# Tuning a minibinder against a tyrosine recombinase

The target was a tyrosine-type recombinase/integrase from Pseudomonadota, a member of a family of enzymes that cut and rejoin DNA.

Target sequence: MARLRQFKIAERELSYLNDDEIRALLAALEARTDRDAFLITKLCLASAARWNEGESLRISQLHSGMIHFTQTKTDKNRSVPIDDSLADEIREFHSAGCKDASGRIFKSSVGAFRMAVKESGIELLPGQLTHVLRHTFASHFIMNGGNILTLQKVLGHSSLQTTMIYAHLSPGHLQEAKLLNPLTRLSIKN

The starting design was an 85-residue minibinder: MSSSSSSRITEEDKEELVAILERLLRRGDFLKALIKVYMFVDYYEDEVTDELHEEFQRIMEAYFRGDDEAFRRAVEEFIRLLRRM

Here is the predicted structure of the unmutated complex.
């Protein structure tokens, strides 16, 4: 009991969305007639995009099974794979809309996102609204056994120390040595 | 009169972060304070000053070595720099 309660408290204090909150948020967004906030939210949760990166996405950035994020000229670009079904959904949304010369996919929709968060009963700390999606991706990635070096690349962190903030969420993986060694992978008897 | 209004960081955003950080420091909740600073610096990567980024580095370093007094000082300096920004 006490350990289970501590785990729940730690999740809330770390300001990421749990599974039920994600489901509720996506349901509230999907119910809206304007689809922009729904797709931007799915994009951020699937790729760790910042809200502004998702909201400003251009169709030319979505190809080869990847989203190609361009940063200001001081940093390198980064590319994140996403499921073909999400990519297709975004392309269909763009095709059905009014195409402009810029190739921008989405309209500004942070207000719709804010309303959906409120309707879902999610309590966010002030100033954390759109930041929470990227943080939720990173938290779930590590909790689900994701590689910290992979997370560093997905988030575009130049220093691993920054990504190590998430290390406390990692499950213990010492037993992986028995599974991932070359004898096991090659099915060589041992 | 400045037309250079591309910053996404509002005075309200800064005031909210300061209030949260001050509360978390009073509670001694350093992990949560680190996460709030990280989320701000990470999200506004292109807009934070070099001074603010350097102070975030000091906050992280103090946290990972367990130096509570250095952590408090570094967060207080981050707040001071943030208000100036």
């Amino acid at each position: 009991m006490a350990r289970l309660r501590q785990f729940k408290i730690a999740e809330r204090e770390l300001s990421y969305l749990n599974d039920d909150e994600i489901r509720a948020l996506l349901a509230a967004l999907e119910a809206r007639t304007d689809r922009d906030a729904f797709l931007i939210t799915k994009l951020c949760l699937a790729s760790a995009a910042r809200w502004n990166e998702g909201e400003s996405l251009r169709i030319s950035q979505l190809h080869s099974g990847m989203i190609h994020f361009t940063q200001t000229k001081t940093d390198k670009n980064r590319s994140v794979p996403i499921d073909d079904s999400l990519a297709d959904e975004i392309r269909e949304f763009h095709s059905a809309g009014c195409k402009d010369a810029s190739g921008r996919i989405f309209k500004s929709s942070v207000g719709a996102f804010r309303m959906a968060v409120k309707e879902s009963g999610i309590e966010l700390l002030p100033g954390q609204l759109t930041h929470v999606l990227r943080h939720t991706f990173a938290s779930h990635f590590i909790m689900n056994g994701g590689n910290i070096l992979t997370l560093q690349k997905v988030l575009g962190h130049s220093s691993l120390q920054t990504t190590m903030i998430y290390a406390h969420l990692s499950p213990g993986h010492l037993q992986e040595a028995k599974l991932l060694n070359p004898l096991t992978r090659l099915s060589i008897k041992n | 009169m400045s037309s250079s209004s591309s910053s996404r960081i509002t005075e309200e955003d800064k005031e909210e972060l300061v209030a949260i950080l001050e509360r978390l420091l009073r509670r001694g909740d350093f992990l949560k304070a680190l996460i709030k600073v990280y989320m701000f610096v990470d999200y506004y990567e292109d807009e934070v000053t070099d001074e603010l980024h350097e102070e975030f580095q000091r906050i992280m370093e103090a946290y990972f070595r367990g130096d509570d007094e250095a952590f408090r000082r570094a967060v207080e300096e981050f707040i001071r720099l943030l208000r100036r920004m």

The site on the target combined helical surfaces around Glu13, His131 and Ile165 with loops carrying Arg50, Pro126 and His157. The binder met it with three helices, chiefly the second. All structures and binding outcomes here were computed, not measured.

## Design 1

The binder's aspartate 42 was mutated to histidine and tyrosine 43 to phenylalanine. Asp42 had formed salt bridges with the target's Arg50 and Arg134 and a hydrogen bond with His157. Tyr43 had rested against Arg50, Trp51 and His131 and hydrogen-bonded to Thr130.

The modelled interface deteriorated sharply, and the starting design was kept. No reliable pose emerged; losing the negative charge, the hydroxyl or both may have been responsible.

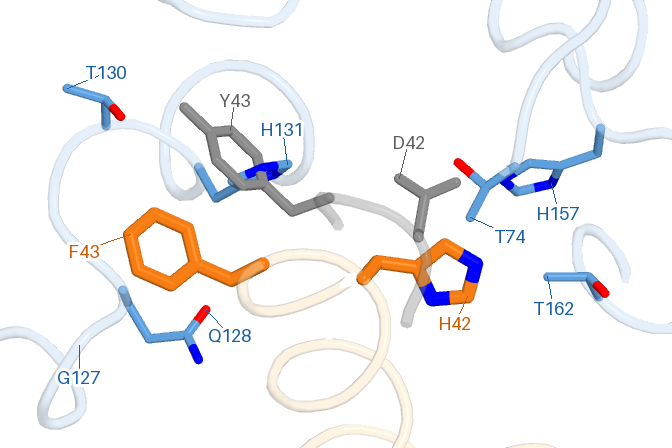
Aspartate 42 to histidine and tyrosine 43 to phenylalanine near the target's Thr130, His131 and His157, with old side chains gray, new ones orange and target residues blue. Dashes in these pictures mark polar contacts in a single prediction; a bond that most other predictions lack is treated as absent in the text.

## Design 2

Lysine 36, which hydrogen-bonded to the target's Ser15, was changed to glutamine.

This mutation was predicted to stabilize the complex, giving a new best design so far. Gln36 hydrogen-bonded to the target's Gln128, and the binder's Asp46 gained a backbone hydrogen bond to Lys73. A neutral amide, able to donate and accept hydrogen bonds, may have suited this polar spot better than a positive charge.

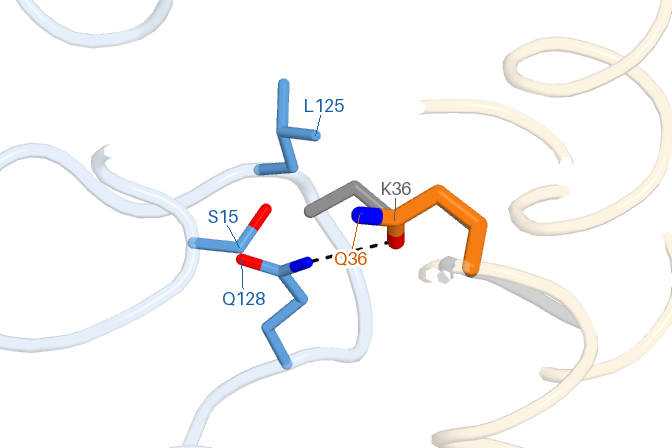
Lysine 36 to glutamine, with the target's Ser15, Leu125 and Gln128.

## Design 3

Glutamate 16 became valine, and aspartate 42 became tyrosine. Glu16 had touched the target's Pro126 and hydrogen-bonded to the Gly127 backbone, while Asp42 had paired with the two arginines.

The result was expected to be a much weaker binder than Design 2 and was dropped. The pose shifted, Val16 kept only the Pro126 contact, and Tyr42 lay against the target's Thr74. Both positions lost their polar bonds, so either could have contributed.

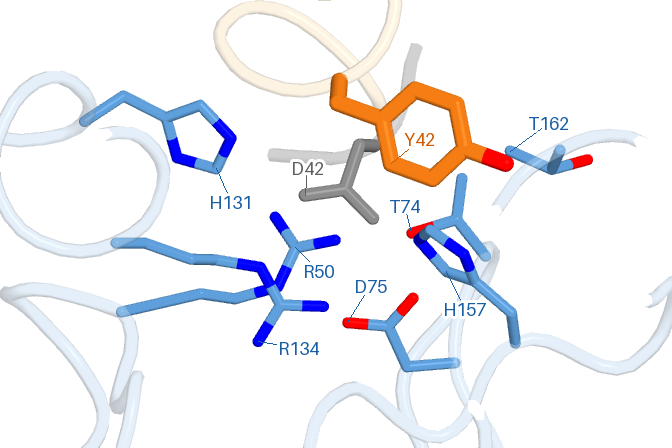
Aspartate 42 to tyrosine, with the target's Arg50, Thr74 and Arg134.

## Design 4

Leucine 31, beside the target's His168, was changed to isoleucine, and tyrosine 38 to lysine. Tyr38 had nestled among the target's His157, Thr162, Ile165 and Tyr166, hydrogen-bonding to the last.

The pair was predicted to destabilize the complex severely and was discarded. Ile31 touched the target's Ile165 and His168, but Lys38 reached only Ile165, and the binder's Asp42 lost its salt bridges. A flexible, charged chain was probably a poor substitute for the ring, although the mutations were not separated.

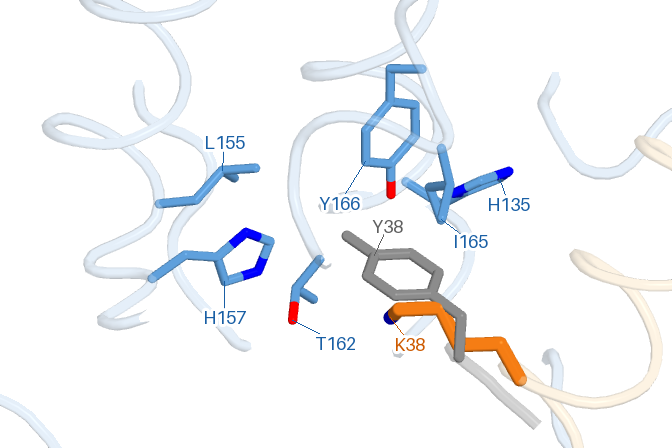
Tyrosine 38 to lysine, with the target's His157, Thr162, Ile165 and Tyr166.

## Design 5

Methionine 39 went to phenylalanine and tyrosine 43 to glutamine. Met39 had contacted the target's Ser15, His131 and His135; Tyr43 had spanned Arg50, Trp51, Thr130 and His131.

The modelled interface deteriorated greatly, leaving Design 2 in place. In a shifted pose, Phe39 touched the target's Leu125, Gln128 and both histidines, while Gln43 retained only His131. Added bulk at one position or the missing ring at the other may have unseated the helix.

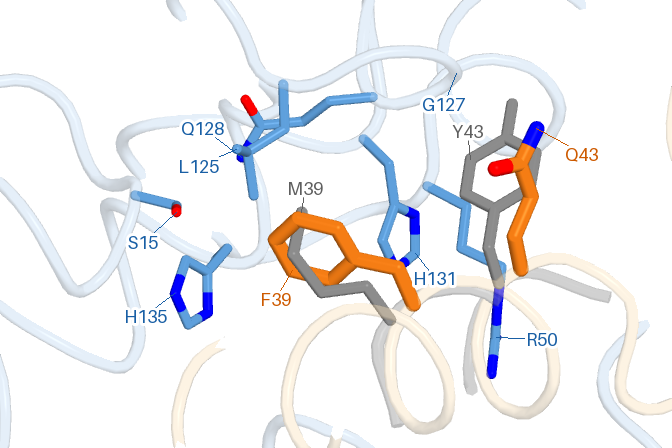
Methionine 39 to phenylalanine and tyrosine 43 to glutamine, with the target's Arg50, Gln128, His131 and His135.

## Design 6

Lysine 32, which had no consistent target contact in the best design so far, was mutated to tryptophan.

A far weaker binder was expected, and the mutation was not kept. Trp32 lay against the target's Glu13 and hydrogen-bonded to its backbone, but the binder's Ile20, Tyr43 and Phe56 each lost a contact. The large ring may have gained its foothold at the expense of the wider fit.

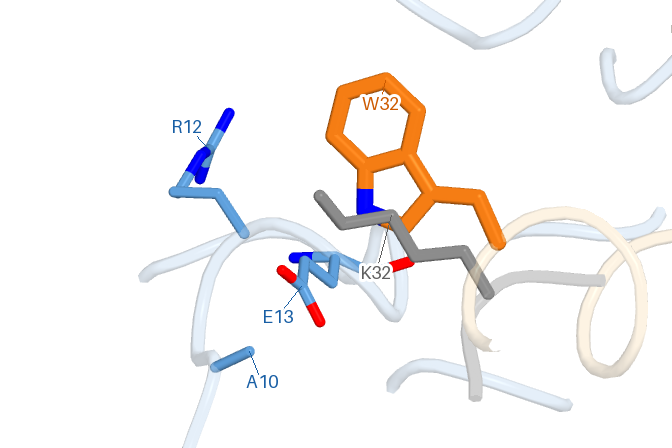
Lysine 32 to tryptophan, with the target's Ala10, Arg12 and Glu13.

## Design 7

Aspartate 42, the partner of the target's Arg50 and Arg134, was changed to lysine. Phenylalanine 64, which touched the target's Met164 and Ile165, was changed to methionine.

These mutations were predicted to destabilize the complex greatly and were set aside. The model found no dependable pose. Lysine would be expected to repel the arginines, and every replacement of Asp42 had removed its negative charge, though always alongside another mutation.

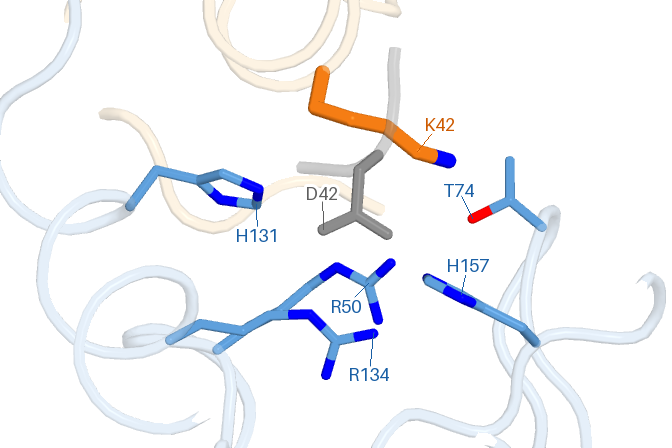
Aspartate 42 to lysine, with the target's Arg50, Arg134 and His157.

## Design 8

Arginine 8, which only grazed the target's Asn52, became valine. Glutamine 36, hydrogen-bonded to the target's Gln128, became arginine.

The modelled interface deteriorated, so Design 2 remained the parent. Val8 made no lasting contact, and Arg36 traded the target's Gln128 for Leu125 and the Pro126 backbone. This fitted a preference for a neutral amide at position 36, although Val8 may have contributed.

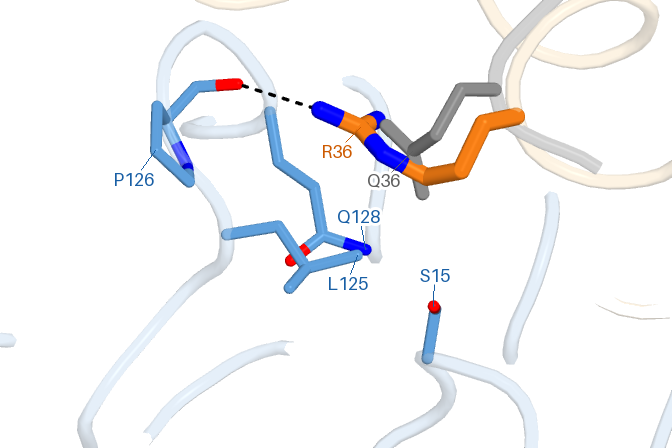
Glutamine 36 to arginine, with the target's Leu125, Pro126 and Gln128.

## Design 9

Glutamate 45 was mutated to asparagine and methionine 60 to leucine. Glu45 had formed a salt bridge with the target's Arg50 and a hydrogen bond with Gln71. Met60 had sat against the target's Gln161, Thr162 and Ile165.

The modelled interface improved, and this became the best design so far. Asn45 hydrogen-bonded to the target's Thr72 and Thr74 and to the backbone of Lys73 and Thr74, while Leu60 kept methionine's partners. The short amide's fit to this loop plausibly outweighed the lost salt bridge, but neither mutation was tested alone.

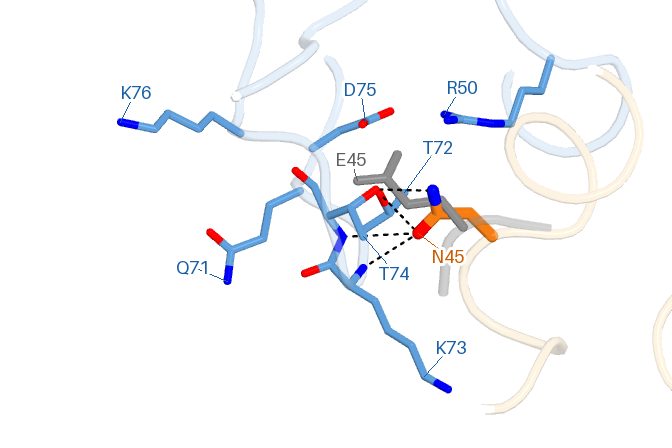
Glutamate 45 to asparagine, with the target's Arg50, Thr72, Lys73 and Thr74.

## Design 10

Serine 7, with no regular target contact, went to leucine, and leucine 31, next to the target's His168, went to arginine.

The design was expected to be a weaker binder than Design 9 and went no further. Leu7 touched the target's Asn52, while Arg31 formed a salt bridge with Glu13 and hydrogen bonds with His168 and the Ile165 backbone. However, the pose shifted and the binder's Glu16, Ile20 and Arg23 lost contacts, perhaps cancelling those gains.

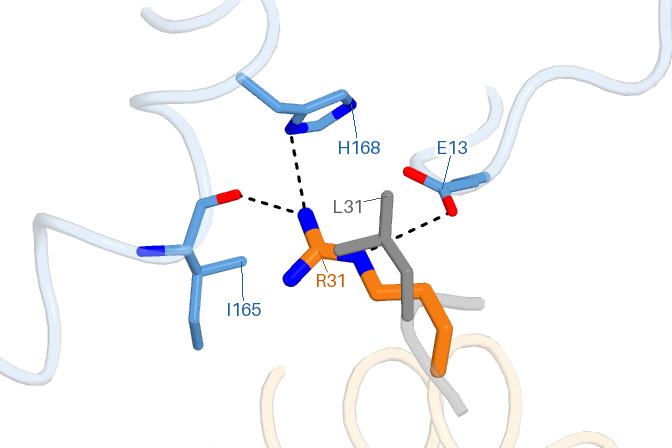
Leucine 31 to arginine, with the target's Glu13, Ile165 and His168.

## Design 11

Aspartate 29, a binder loop residue without a steady target partner, was changed to arginine.

The change was predicted to destabilize the complex and was left behind. Arg29 formed a salt bridge with the target's Glu13, but the binder's Arg23 and Arg27 lost theirs. The new arginine apparently competed for a partner that was already engaged.

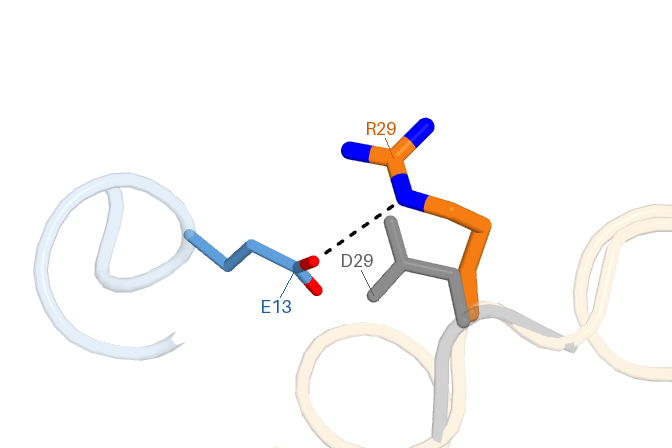
Aspartate 29 to arginine near the target's Glu13, with the old binder laid onto the new pose.

## Design 12

Serine 6, which had no persistent target contact, became aspartate, and leucine 31, against the target's His168, became arginine.

The modelled interface deteriorated, and Design 9 was retained. Asp6 found no partner, while Arg31 hydrogen-bonded to the target's His168 and Ile165 backbone. The binder's Glu16, Ile20 and Arg23 lost the same contacts as in Design 10, suggesting that the shared arginine disturbed the first helix's fit.

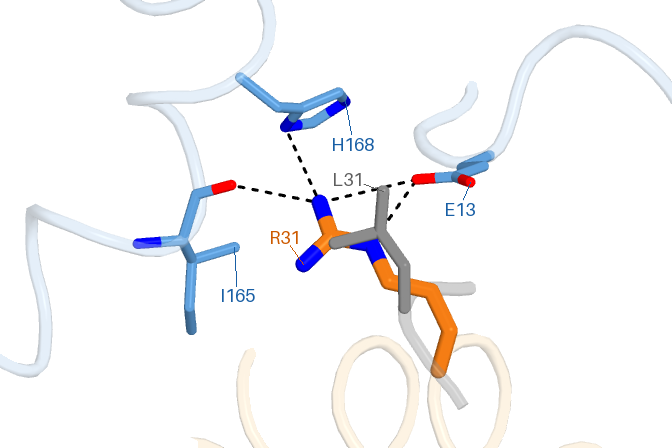
Leucine 31 to arginine, shown beside the target's Glu13, Ile165 and His168.

## Design 13

Phenylalanine 56, which leaned on the target's Thr162 and Ile165, was mutated to methionine.

This single mutation was expected to give a much weaker binder and was not carried forward. Met56 held no steady target contact, and the binder's Glu16 and Lys32 lost polar bonds. The broad, rigid ring probably provided support that a flexible chain could not.

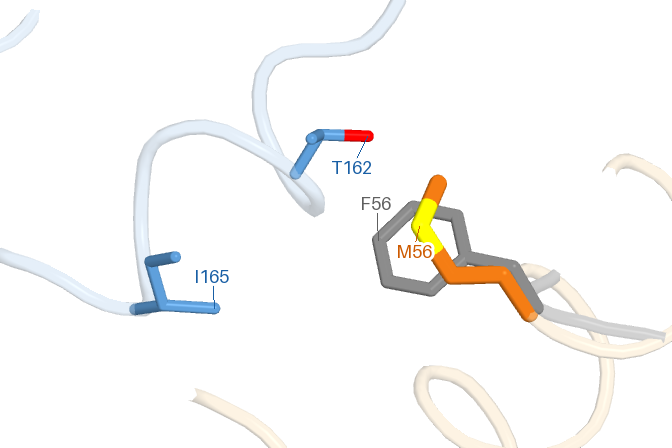
Phenylalanine 56 to methionine, with the target's Thr162 and Ile165.

## Design 14

Glutamate 16, in contact with the target's Pro126 and Gly127 backbone, was changed to arginine.

The model predicted a less stable complex, so Design 9 stayed. Arg16 still touched Pro126 but lost the hydrogen bond to Gly127. Glutamate can accept a hydrogen bond from a backbone NH, whereas arginine's side chain cannot, which may explain the difference.

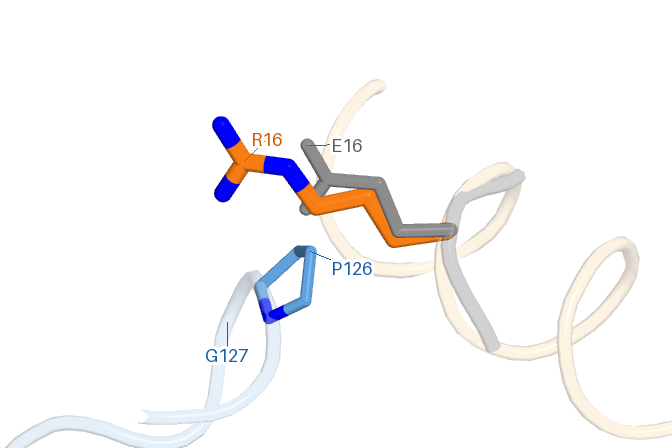
Glutamate 16 to arginine, with the target's Pro126 and Gly127.

## Design 15

Glutamate 16 was changed to glutamine, and leucine 17 to glutamine too. Glu16 had engaged the target's Pro126 and Gly127; Leu17 had no consistent target contact.

The modelled interface deteriorated markedly, and the pair was rejected. Gln17 hydrogen-bonded to the target's Pro126 backbone, but Gln16, like valine and arginine before it, missed the Gly127 bond. Replacing a hydrophobic leucine might also have loosened the binder's own packing.

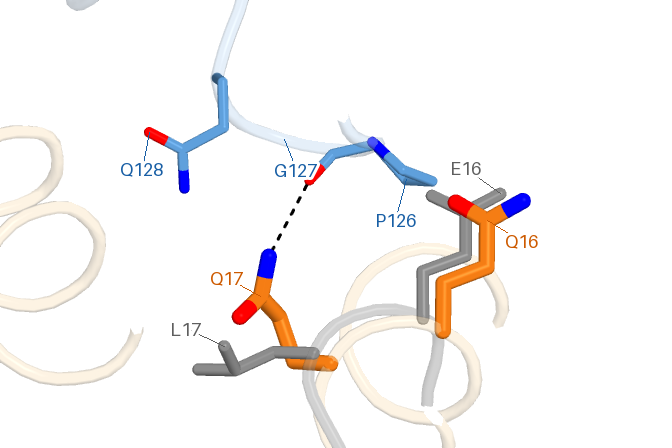
Glutamate 16 to glutamine and leucine 17 to glutamine, with the target's Pro126, Gly127 and Gln128.

## What the predictions favored

The overall best was Design 9, carrying lysine 36 to glutamine, glutamate 45 to asparagine and methionine 60 to leucine. It had a confidently modelled interface and was expected to be a much stronger binder than the starting design.

Final sequence: MSSSSSSRITEEDKEELVAILERLLRRGDFLKALIQVYMFVDYYNDEVTDELHEEFQRILEAYFRGDDEAFRRAVEEFIRLLRRM

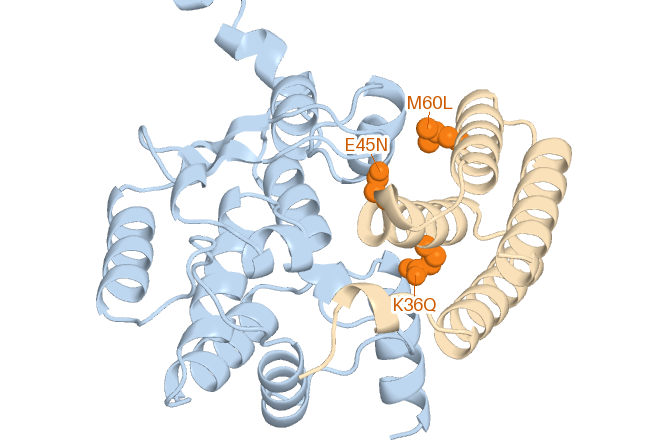
The final complex, with the target pale blue, the binder pale orange and side chains differing from the start as orange spheres.

The predictions favored a binder with an acidic Asp42 facing the target's Arg50 and Arg134, flanked by Tyr38, Met39 and Tyr43, although these were only ever changed in pairs of mutations. The target's surface around Thr162 and Ile165 suited hydrophobic binder residues, particularly the aromatic Phe56, with Leu60 and Phe64 alongside. Neutral amides fitted the polar edges, with the binder's Gln36 reaching the target's Gln128 and Asn45 engaging the Thr72 loop. The binder's Glu16 was best left bonded to the target's Gly127 backbone.

The predictions disfavored tryptophan at binder position 32 and extra arginines near the target's Glu13, where new contacts came at the cost of existing ones.